The binder covers a surface of strands, loops and a little helix on bacterial large ribosomal subunit protein uL14. It is an antibody Fv, with heavy and light chains each numbered sequentially.

Target: MIQRQSYLNVADNSGAKKVQMIGIPYALRQYVSVGDVVTVTVKEATPNGAAKKGKVYRAVVVRVAKELKRSDGSYIKFDDNAVILLNQYGESLGTRILGPIAREVRNRGFTKIASLAAEVV

Starting design: VH: EVQLVESGGGLVQPGGSLRLSCAASGFTSRKAYIHWVRQAPGKGLEWVASIFTDGGDTSYADSVKGRFTISADTSKNTAYLQMNSLRAEDTAVYYCARTQWPGGYNPNPNEKPGSYWGQGTLVTVSS VL: DIQMTQSPSSLSASVGDRVTITCRASQSINKNLAWYQQKPGKAPKLLIYSASSLASGVPSRFSGSRSGTDFTLTISSLQPEDFATYYCQQVSSTPLTFGQGTKVEIK

Co-folded model of the target and the binder:
């Protein structure tokens, strides 16, 4: 389960390594899942990356470790909870996507991000 | 037709206050960054402040921090810039801009990439 | 804070010329740079986002490229309507700083 204060991995090459979720949209959901847009603060980052430690970013959830039931009755889960950091245009802050991402990301309109991923599951 | 209209500019004495408005219409997605960008006469563009319209995430340039407050009223599709303790160097045309954002809660597949700008409103701070 | 150093500050060129304008970021911003055109008395207009992606409705004579922290806007064949001031802006992290601008004048 991903909620406020959860720590998340970063599945892009923006330079951010670990982020903490500090906000979710007004929809008042307690938990978020793949394809949701959240607000994060960068807790760990490389010194030379575009993402800066201590700065706040919008991010899209691309992997969840807890099982996710899909409408066809199938289940999926990933090895971690991960996000992609976004710039002011809602595009990836980095240029590469690291590891697989959930197809819900594409279904939510992040088609350019999905096209950068080697595997969309 | 998407449109941003600024208002509230005018002449004010140093130390005074103004509130600028940025009314948005024609946008189908409510998720966006709204930015205030100013341009002093004969000078370049300077970013002033930003707000994300869902959740109220705000940021400010150091030159205005503590004096200016950005806010948004999503029920009216309007962003505001409250400017207090105005100084002569705040004299500028103030633009609002809305950054197009794919995805999120209510994605619009017909919304085109881009940044949308209003016409600007002049703020003059002088004695 | 990230500084954007834009050059040249002005240039003169003839219709049909190839024009190049550069911006250098003081820190890594990856591809998170936009280019704007501003004509006198008008609001800025987005030309390029993500360093090299053309905004909707922008003529193909405009292009953008990136090499590390160096960014280039190119107008392949200058047209009379391209007389304007051009700005870069980093959109990676706040403050979202602009370059100081490049005024393009037609001879």
């Amino acid at each position: 389960m991903i909620q406020r204060q959860s720590y998340l991995n970063v599945a892009d090459n923006s330079g951010a390594k670990k982020v903490q979720m500090i906000g979710i949209p007004y929809a008042l959901r307690q938990y978020v899942s793949v394809g949701d847009v959240v607000t994060v603060t960068v807790k760990e980052a490389t010194p030379n990356g575009a993402a800066k430690k201590g700065k706040v970013y919008r991010a899209v959830v691309v992997r969840v470790a807890k099982e996710l039931k899909r409408s066809d009755g199938s289940y999926i889960k990933f090895d971690d909870n991960a996000v992609i950091l976004l710039n002011q245009y809602g595009e990836s802050l980095g240029t590469r996507i690291l590891g697989p991402i959930a197809r819900e990301v594409r279904n939510r309109g992040f088609t350019k991000i999905a096209s950068l991923a080697a595997e969309v599951v | 037709e998407v449109q941003l209209v600024e208002s509230g500019g005018g002449l004010v004495q140093p130390g005074g206050s103004l509130r600028l408005s940025c009314a948005a219409s024609g946008f189908t997605s409510r998720k966006a960054y709204i930015h205030w960008v100013r341009q002093a006469p004969g000078k370049g563009l300077e970013w002033v402040a930003s707000i994300f319209t869902d959740g109220g995430d705000t940021s400010y340039a150091d030159s205005v921090k503590g004096r200016f407050t950005i806010s948004a009223d999503t029920s009216k599709n309007t962003a505001y810039l409250q400017m207090n303790s105005l100084r002569a160097e705040d004299t500028a045309v103030y633009y609002c801009a809305r950054t197009q954002w794919p995805g999120g809660y209510n994605p619009n597949p017909n919304e085109k990439p881009g940044s949308y700008w209003g016409q600007g409103t002049l703020v003059t701070v002088s004695s | 804070d990230i500084q954007m150093t834009q050059s040249p500050s002005s240039l003169s060129a003839s219709v049909g010329d190839r024009v190049t304008i550069t911006c250098r970021a003081s820190q890594s911003i990856n591809k998170n740079l936009a280019w704007y055109q501003q004509k006198p008395g008008k609001a800025p207009k987005l030309l390029i986002y993500s360093a090299s992606s053309l905004a909707s409705g922008v003529p193909s004579r405009f292009s953008g490229s990136r090499s590390g922290t160096d960014f280039t806007l190119t107008i392949s064949s200058l047209q009379p309507e391209d007389f304007a001031t051009y700005y870069c802006q980093q959109v990676s992290s706040t403050p979202l700083t602009f370059g100081q601008g490049t005024k393009v004048e037609i001879k």

All structures, gains, losses and ties here are computational estimates, not measurements. Each variant makes one swap in the incumbent, the best design so far.

## Light 50

Light S50, in CDR-L2, hydrogen-bonds to target E91. With S to L at position 50, is the target predicted to be held as well as before? No, far less well. No reliable pose emerges, perhaps because leucine puts a hydrophobic group against a carboxylate that favors a hydroxyl.

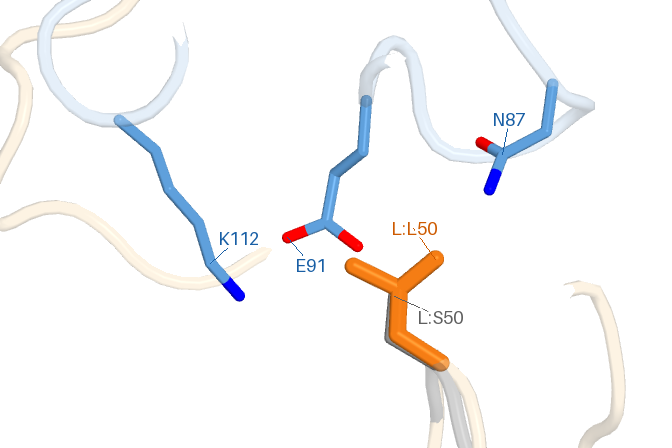
Light S to L at position 50 near target N87, E91 and K112, with the old side chain gray, the new orange and target residues blue. The close-ups each come from a single predicted structure, whose polar contacts are dashed; the description keeps to bonds found in a majority of the models.

## Heavy 104

Heavy G104, in CDR-H3, grazes target R108 and F110. Would G to R at position 104 mature affinity? No, predicted affinity erodes sharply. The pose is uncertain, but a long, positive side chain plausibly suits this arginine-rich stretch poorly.

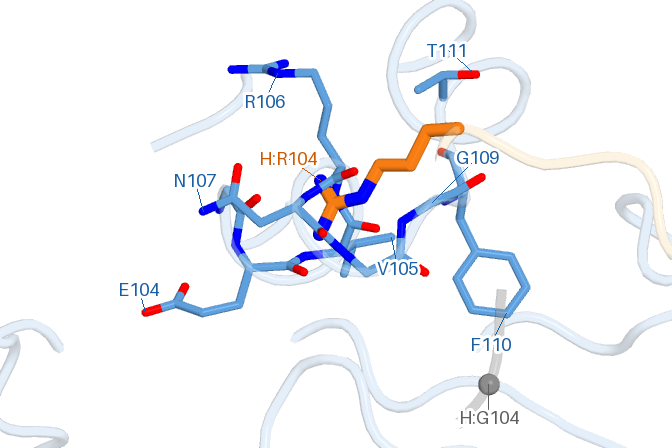
Heavy G to R at position 104 near target R108 and F110.

## Heavy 99

Heavy T99, in CDR-H3, rests against target Y89. Is T to P at position 99 worth keeping? No, modelled binding declines steeply, with no dependable pose. Proline may distort the base of the loop.

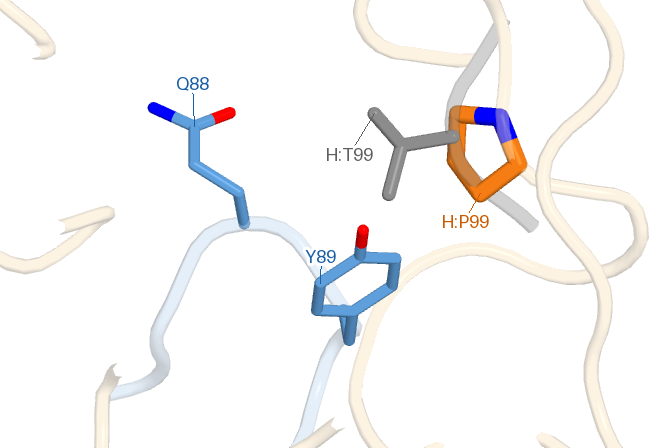
Heavy T to P at position 99 near target Q88 and Y89.

## Light 92

Light S92, in CDR-L3, hydrogen-bonds to the backbone of target A50. Does S to Y at position 92 strengthen or weaken the complex? It greatly weakens it, by prediction. The placement becomes unreliable, possibly because the ring is too bulky.

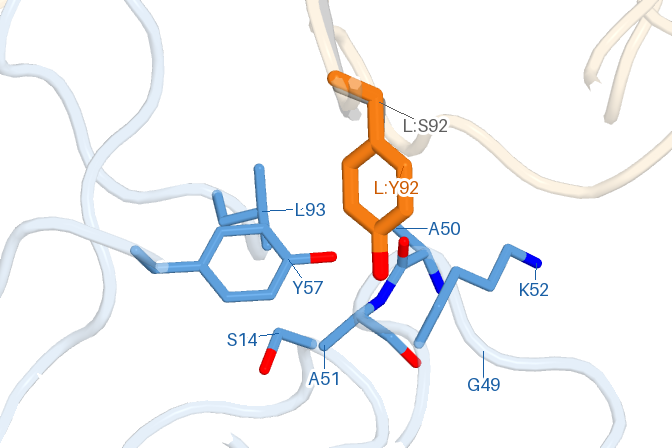
Light S to Y at position 92 near target A50, Y57 and L93.

## Heavy 54

Heavy D54, in CDR-H2, lies against target P25. Does D to Y at position 54 enhance affinity over the incumbent? No, computed affinity is diminished and the pose is in doubt. A small acid may suit this generally basic target better than a large ring.

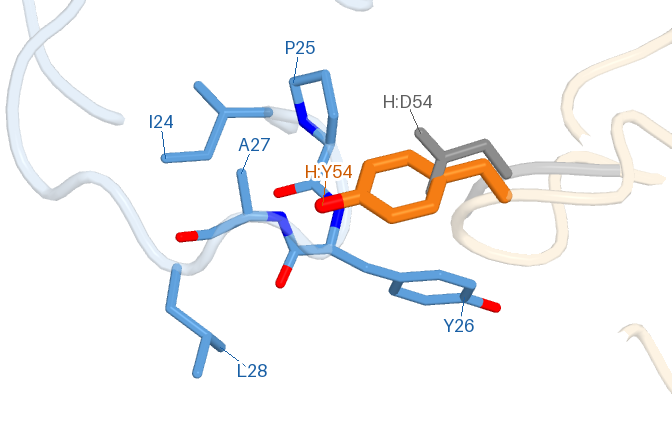
Heavy D to Y at position 54 near target P25 and Y26.

## Light 32

Light N32, in CDR-L1, hydrogen-bonds to target N87 and the backbone of target L93, against which it also packs. Is N to H at position 32 worth synthesizing for tighter binding? No, it is expected to bind far worse. No trustworthy pose results; histidine probably cannot reproduce the amide's bonding geometry.

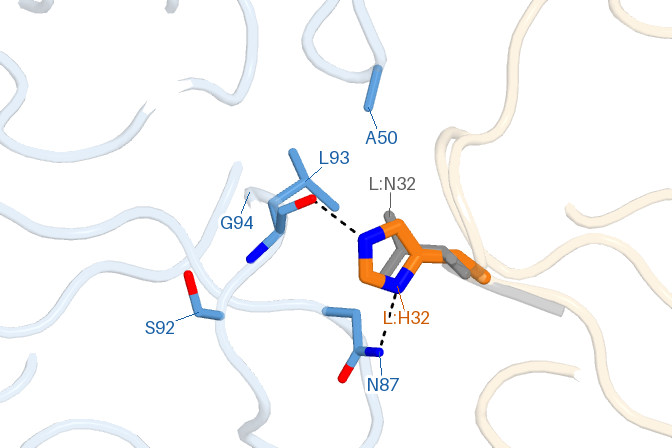
Light N to H at position 32 near target N87 and L93.

## Heavy 102

Heavy P102, in CDR-H3, sits against target G90. After P to A at position 102, does the binder hold on as well? No, its predicted hold is much poorer and its placement unclear. Without proline's ring, the loop may lose its shape.

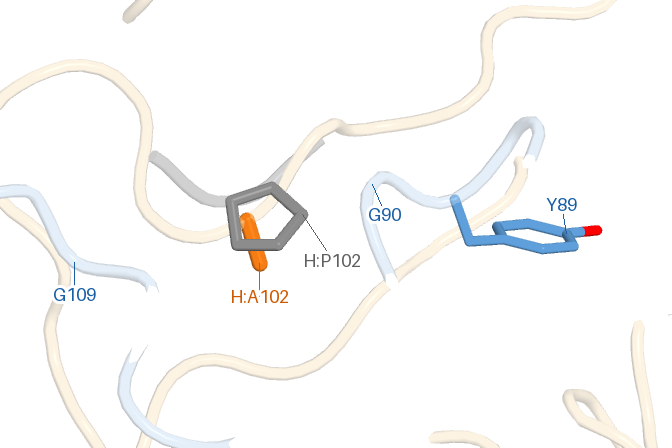
Heavy P to A at position 102 near target Y89, G90 and G109.

## Light 91

Light V91, in CDR-L3, packs against target Y89. Would V to I at position 91 count as affinity-maturing? Yes, predicted affinity improves, and this variant becomes the incumbent. Light I91 keeps that contact, packs against target Q88 too, and forms a backbone-to-backbone hydrogen bond with it. The extra carbon likely fills spare room while preserving valine's branched shape.

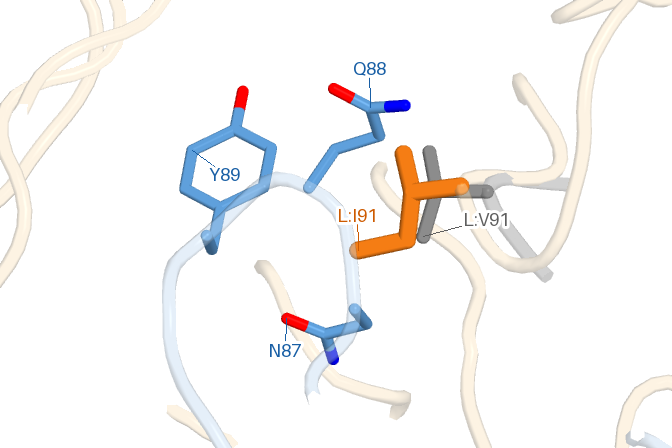
Light V to I at position 91 near target N87, Q88 and Y89.

## Heavy 102 again

In the new incumbent, heavy P102 only brushes target Y89, G90, R108 and G109. Is P to S at position 102 worth adopting? No, computed binding falls sharply, leaving no credible pose. Since alanine also loses, proline's rigidity seems to matter more than its contacts.

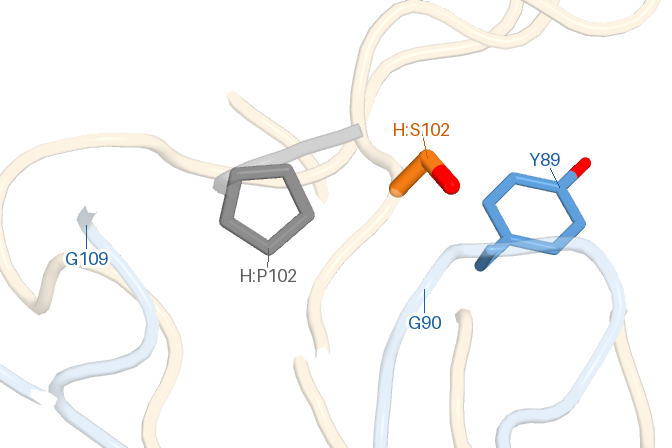
Heavy P to S at position 102 near target Y89, G90 and G109.

## Light 94

Light T94, in CDR-L3, hydrogen-bonds through its backbone to target K55. Does T to D at position 94 strengthen or weaken the complex? It strengthens it in the model, and joins light I91 in the incumbent. The same backbone bond remains, so the contacts do not explain the gain. Attraction to the target's positive charge might, although this aspartate shows no salt bridge.

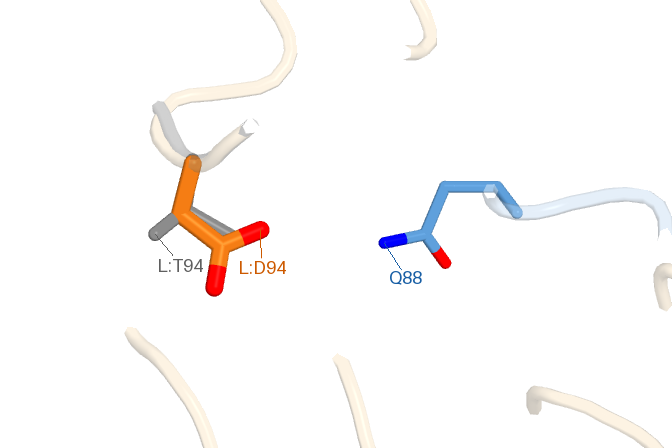
Light T to D at position 94 near target Q88.

## Light 30

Light N30, in CDR-L1, lies against target G94. Does N to Y at position 30 enhance affinity? No, predicted affinity is comparable, so the incumbent stays. The tyrosine hydrogen-bonds to the backbone of target N13 and packs against target S14, G49, A50 and G94. However, light S28 loses its bond to target K52, which may offset the added contact.

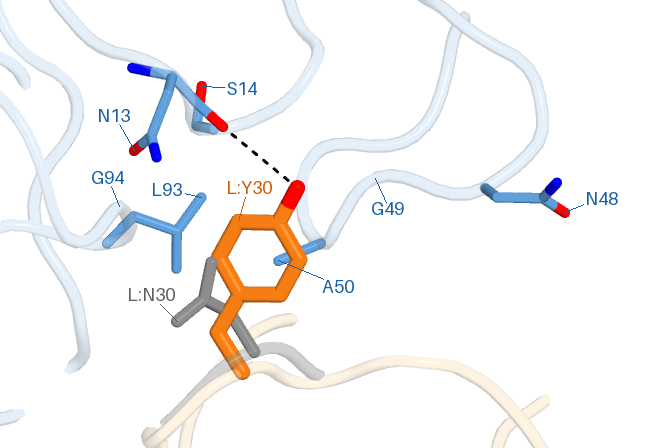
Light N to Y at position 30 near target N13, S14, A50 and G94.

## Light 28

Light S28, in CDR-L1, bonds to target K52 through its backbone. Is S to G at position 28 worth making for tighter binding? No, predicted binding is far worse. The pose shifts, leaving the glycine skimming target N107 and R108. Heavy K31 leaves target V37, while heavy Y33 and D54 lose their hydrogen bonds to target R58 and Y26, respectively. Glycine's flexibility may unsettle the loop.

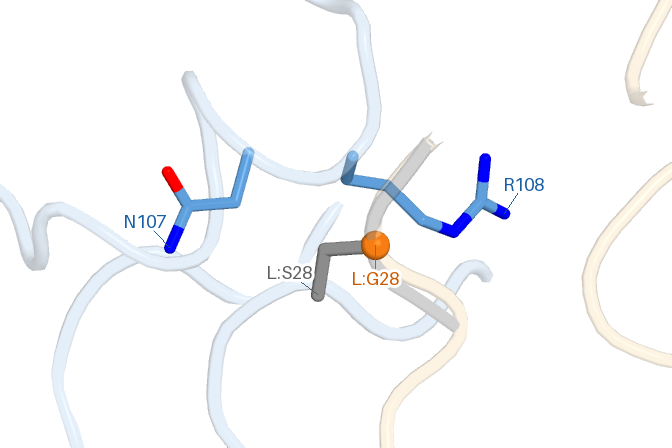
Light S to G at position 28 near target N107 and R108.

## Heavy 53

Heavy T53, in CDR-H2, just reaches target Y26. With T to S at position 53, does the binder hold on as well? No, its modelled hold is weaker. The serine makes no lasting target contact. Heavy D54 gains a salt bridge to target R58 and heavy P102 settles against target G90, but heavy K31, Y33 and D54 lose the same contacts as in the previous variant. Threonine's methyl may help position its neighbors.

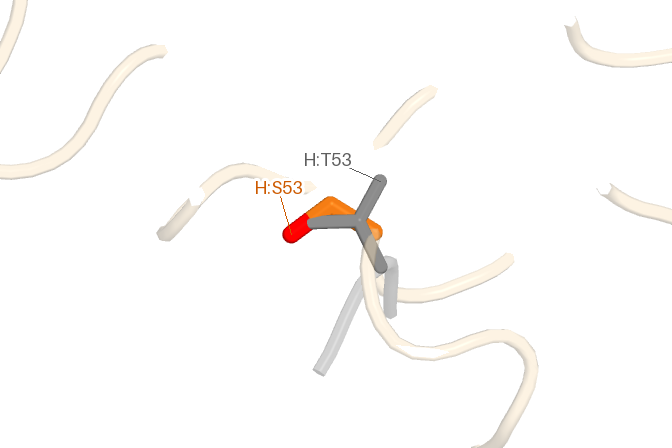
Close-up of heavy T to S at position 53.

## Heavy 113

Heavy P113, in CDR-H3, packs against target Y89. Would P to L at position 113 mature affinity? No, computed affinity drops greatly. Leucine finds no stable target contact, suggesting that proline's compact ring supplies a fit or loop shape that hydrophobicity alone cannot.

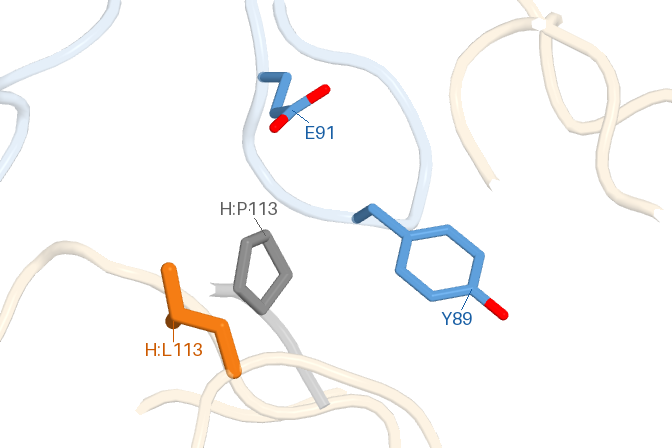
Heavy P to L at position 113 near target Y89 and E91.

## Light 92 again

Light S92 now only grazes target A50, Y57 and L93. Is S to V at position 92 worth keeping? Not especially; predicted binding barely changes, and the incumbent stands. Valine packs against target A50 and L93, while heavy P102 meets target G90 and light I91 meets target N87. Light S28 loses its bond to target K52, and light K31 its bond to the backbone of target S92. Given tyrosine's earlier loss, size may matter more here than polarity.

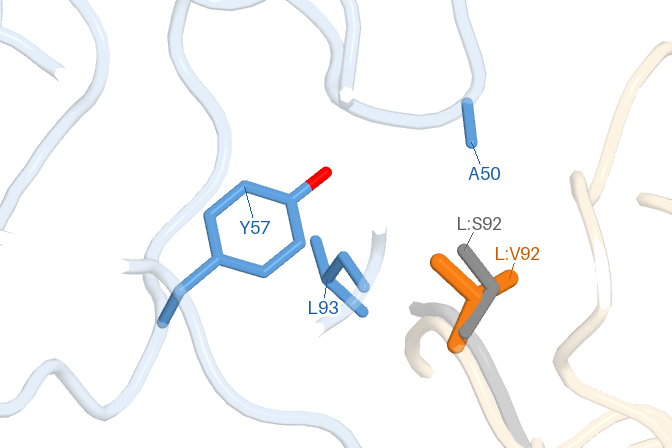
Light S to V at position 92 near target A50, Y57 and L93.

## Light 94 again

Light D94 bonds through its backbone to target K55. Does D to S at position 94 strengthen or weaken the complex? The prediction is that it weakens it greatly. That bond survives, but hydrogen bonds from heavy Y33 to target R58 and from light K31 to the backbone of target G94 disappear. Aspartate beats both serine and threonine, consistent with a role for its charge.

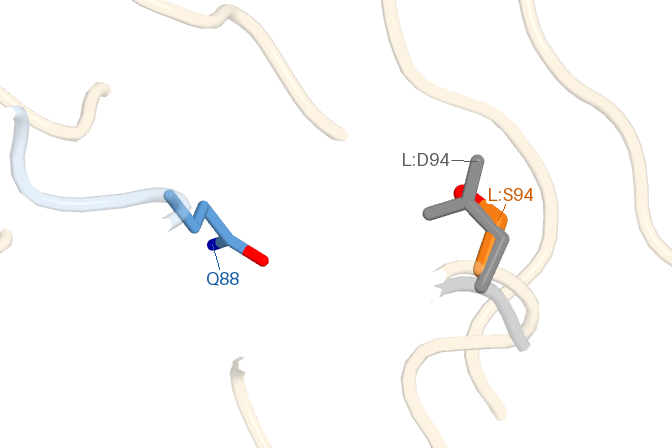
Light D to S at position 94 near target Q88.

## Heavy 114

Heavy G114, in CDR-H3, lightly contacts target Y89. Does G to P at position 114 enhance affinity? No, expected affinity is greatly diminished, and the pose is unresolved. The loop may need backbone angles that proline cannot adopt.

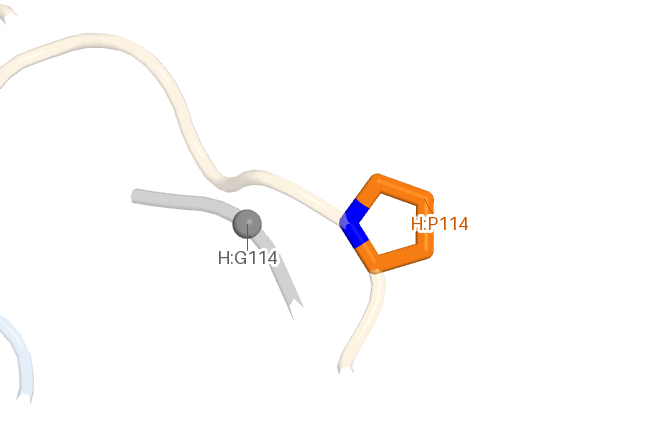
Close-up of heavy G to P at position 114.

## What the target favors

The best design carries two light-chain swaps, V to I at position 91 and T to D at position 94. It is predicted to bind far better than the start, with a confidently modelled interface.

Final design: VH: EVQLVESGGGLVQPGGSLRLSCAASGFTSRKAYIHWVRQAPGKGLEWVASIFTDGGDTSYADSVKGRFTISADTSKNTAYLQMNSLRAEDTAVYYCARTQWPGGYNPNPNEKPGSYWGQGTLVTVSS VL: DIQMTQSPSSLSASVGDRVTITCRASQSINKNLAWYQQKPGKAPKLLIYSASSLASGVPSRFSGSRSGTDFTLTISSLQPEDFATYYCQQISSDPLTFGQGTKVEIK

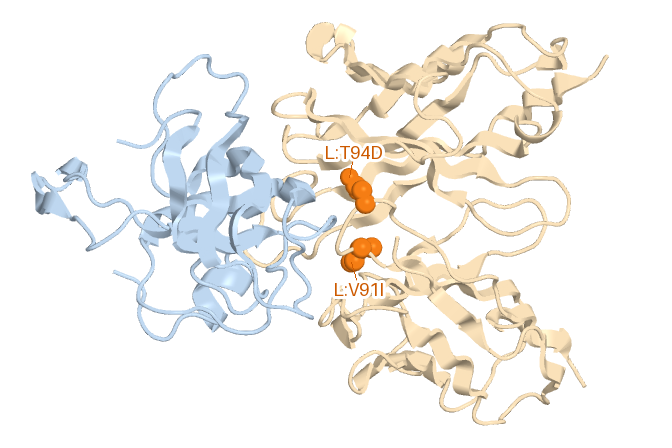
The whole final complex, with the target pale blue, the binder pale orange and the changed side chains as orange spheres.

The predictions favor close packing around target Q88 and Y89, provided by light I91 and heavy T99, W101 and P113, with light Y36 hydrogen-bonding to the tyrosine. Heavy Y33, F52, W101 and D57 surround target R58 with aromatic rings and an acid, though these four and light Y36 are never varied.

Small polar side chains are favored at light 32 and 50, facing target N87, L93 and E91, as is aspartate at light 94, by target K55. Light 30 tolerates tyrosine and light 92 valine, but their added contacts bring no predicted gain.

The predictions argue against tyrosine at light 92 or heavy 54, arginine at heavy 104, and trimming light S28 or heavy T53. Within CDR-H3, they favor keeping the prolines at heavy 102 and 113 and avoiding new ones at heavy 99 and 114.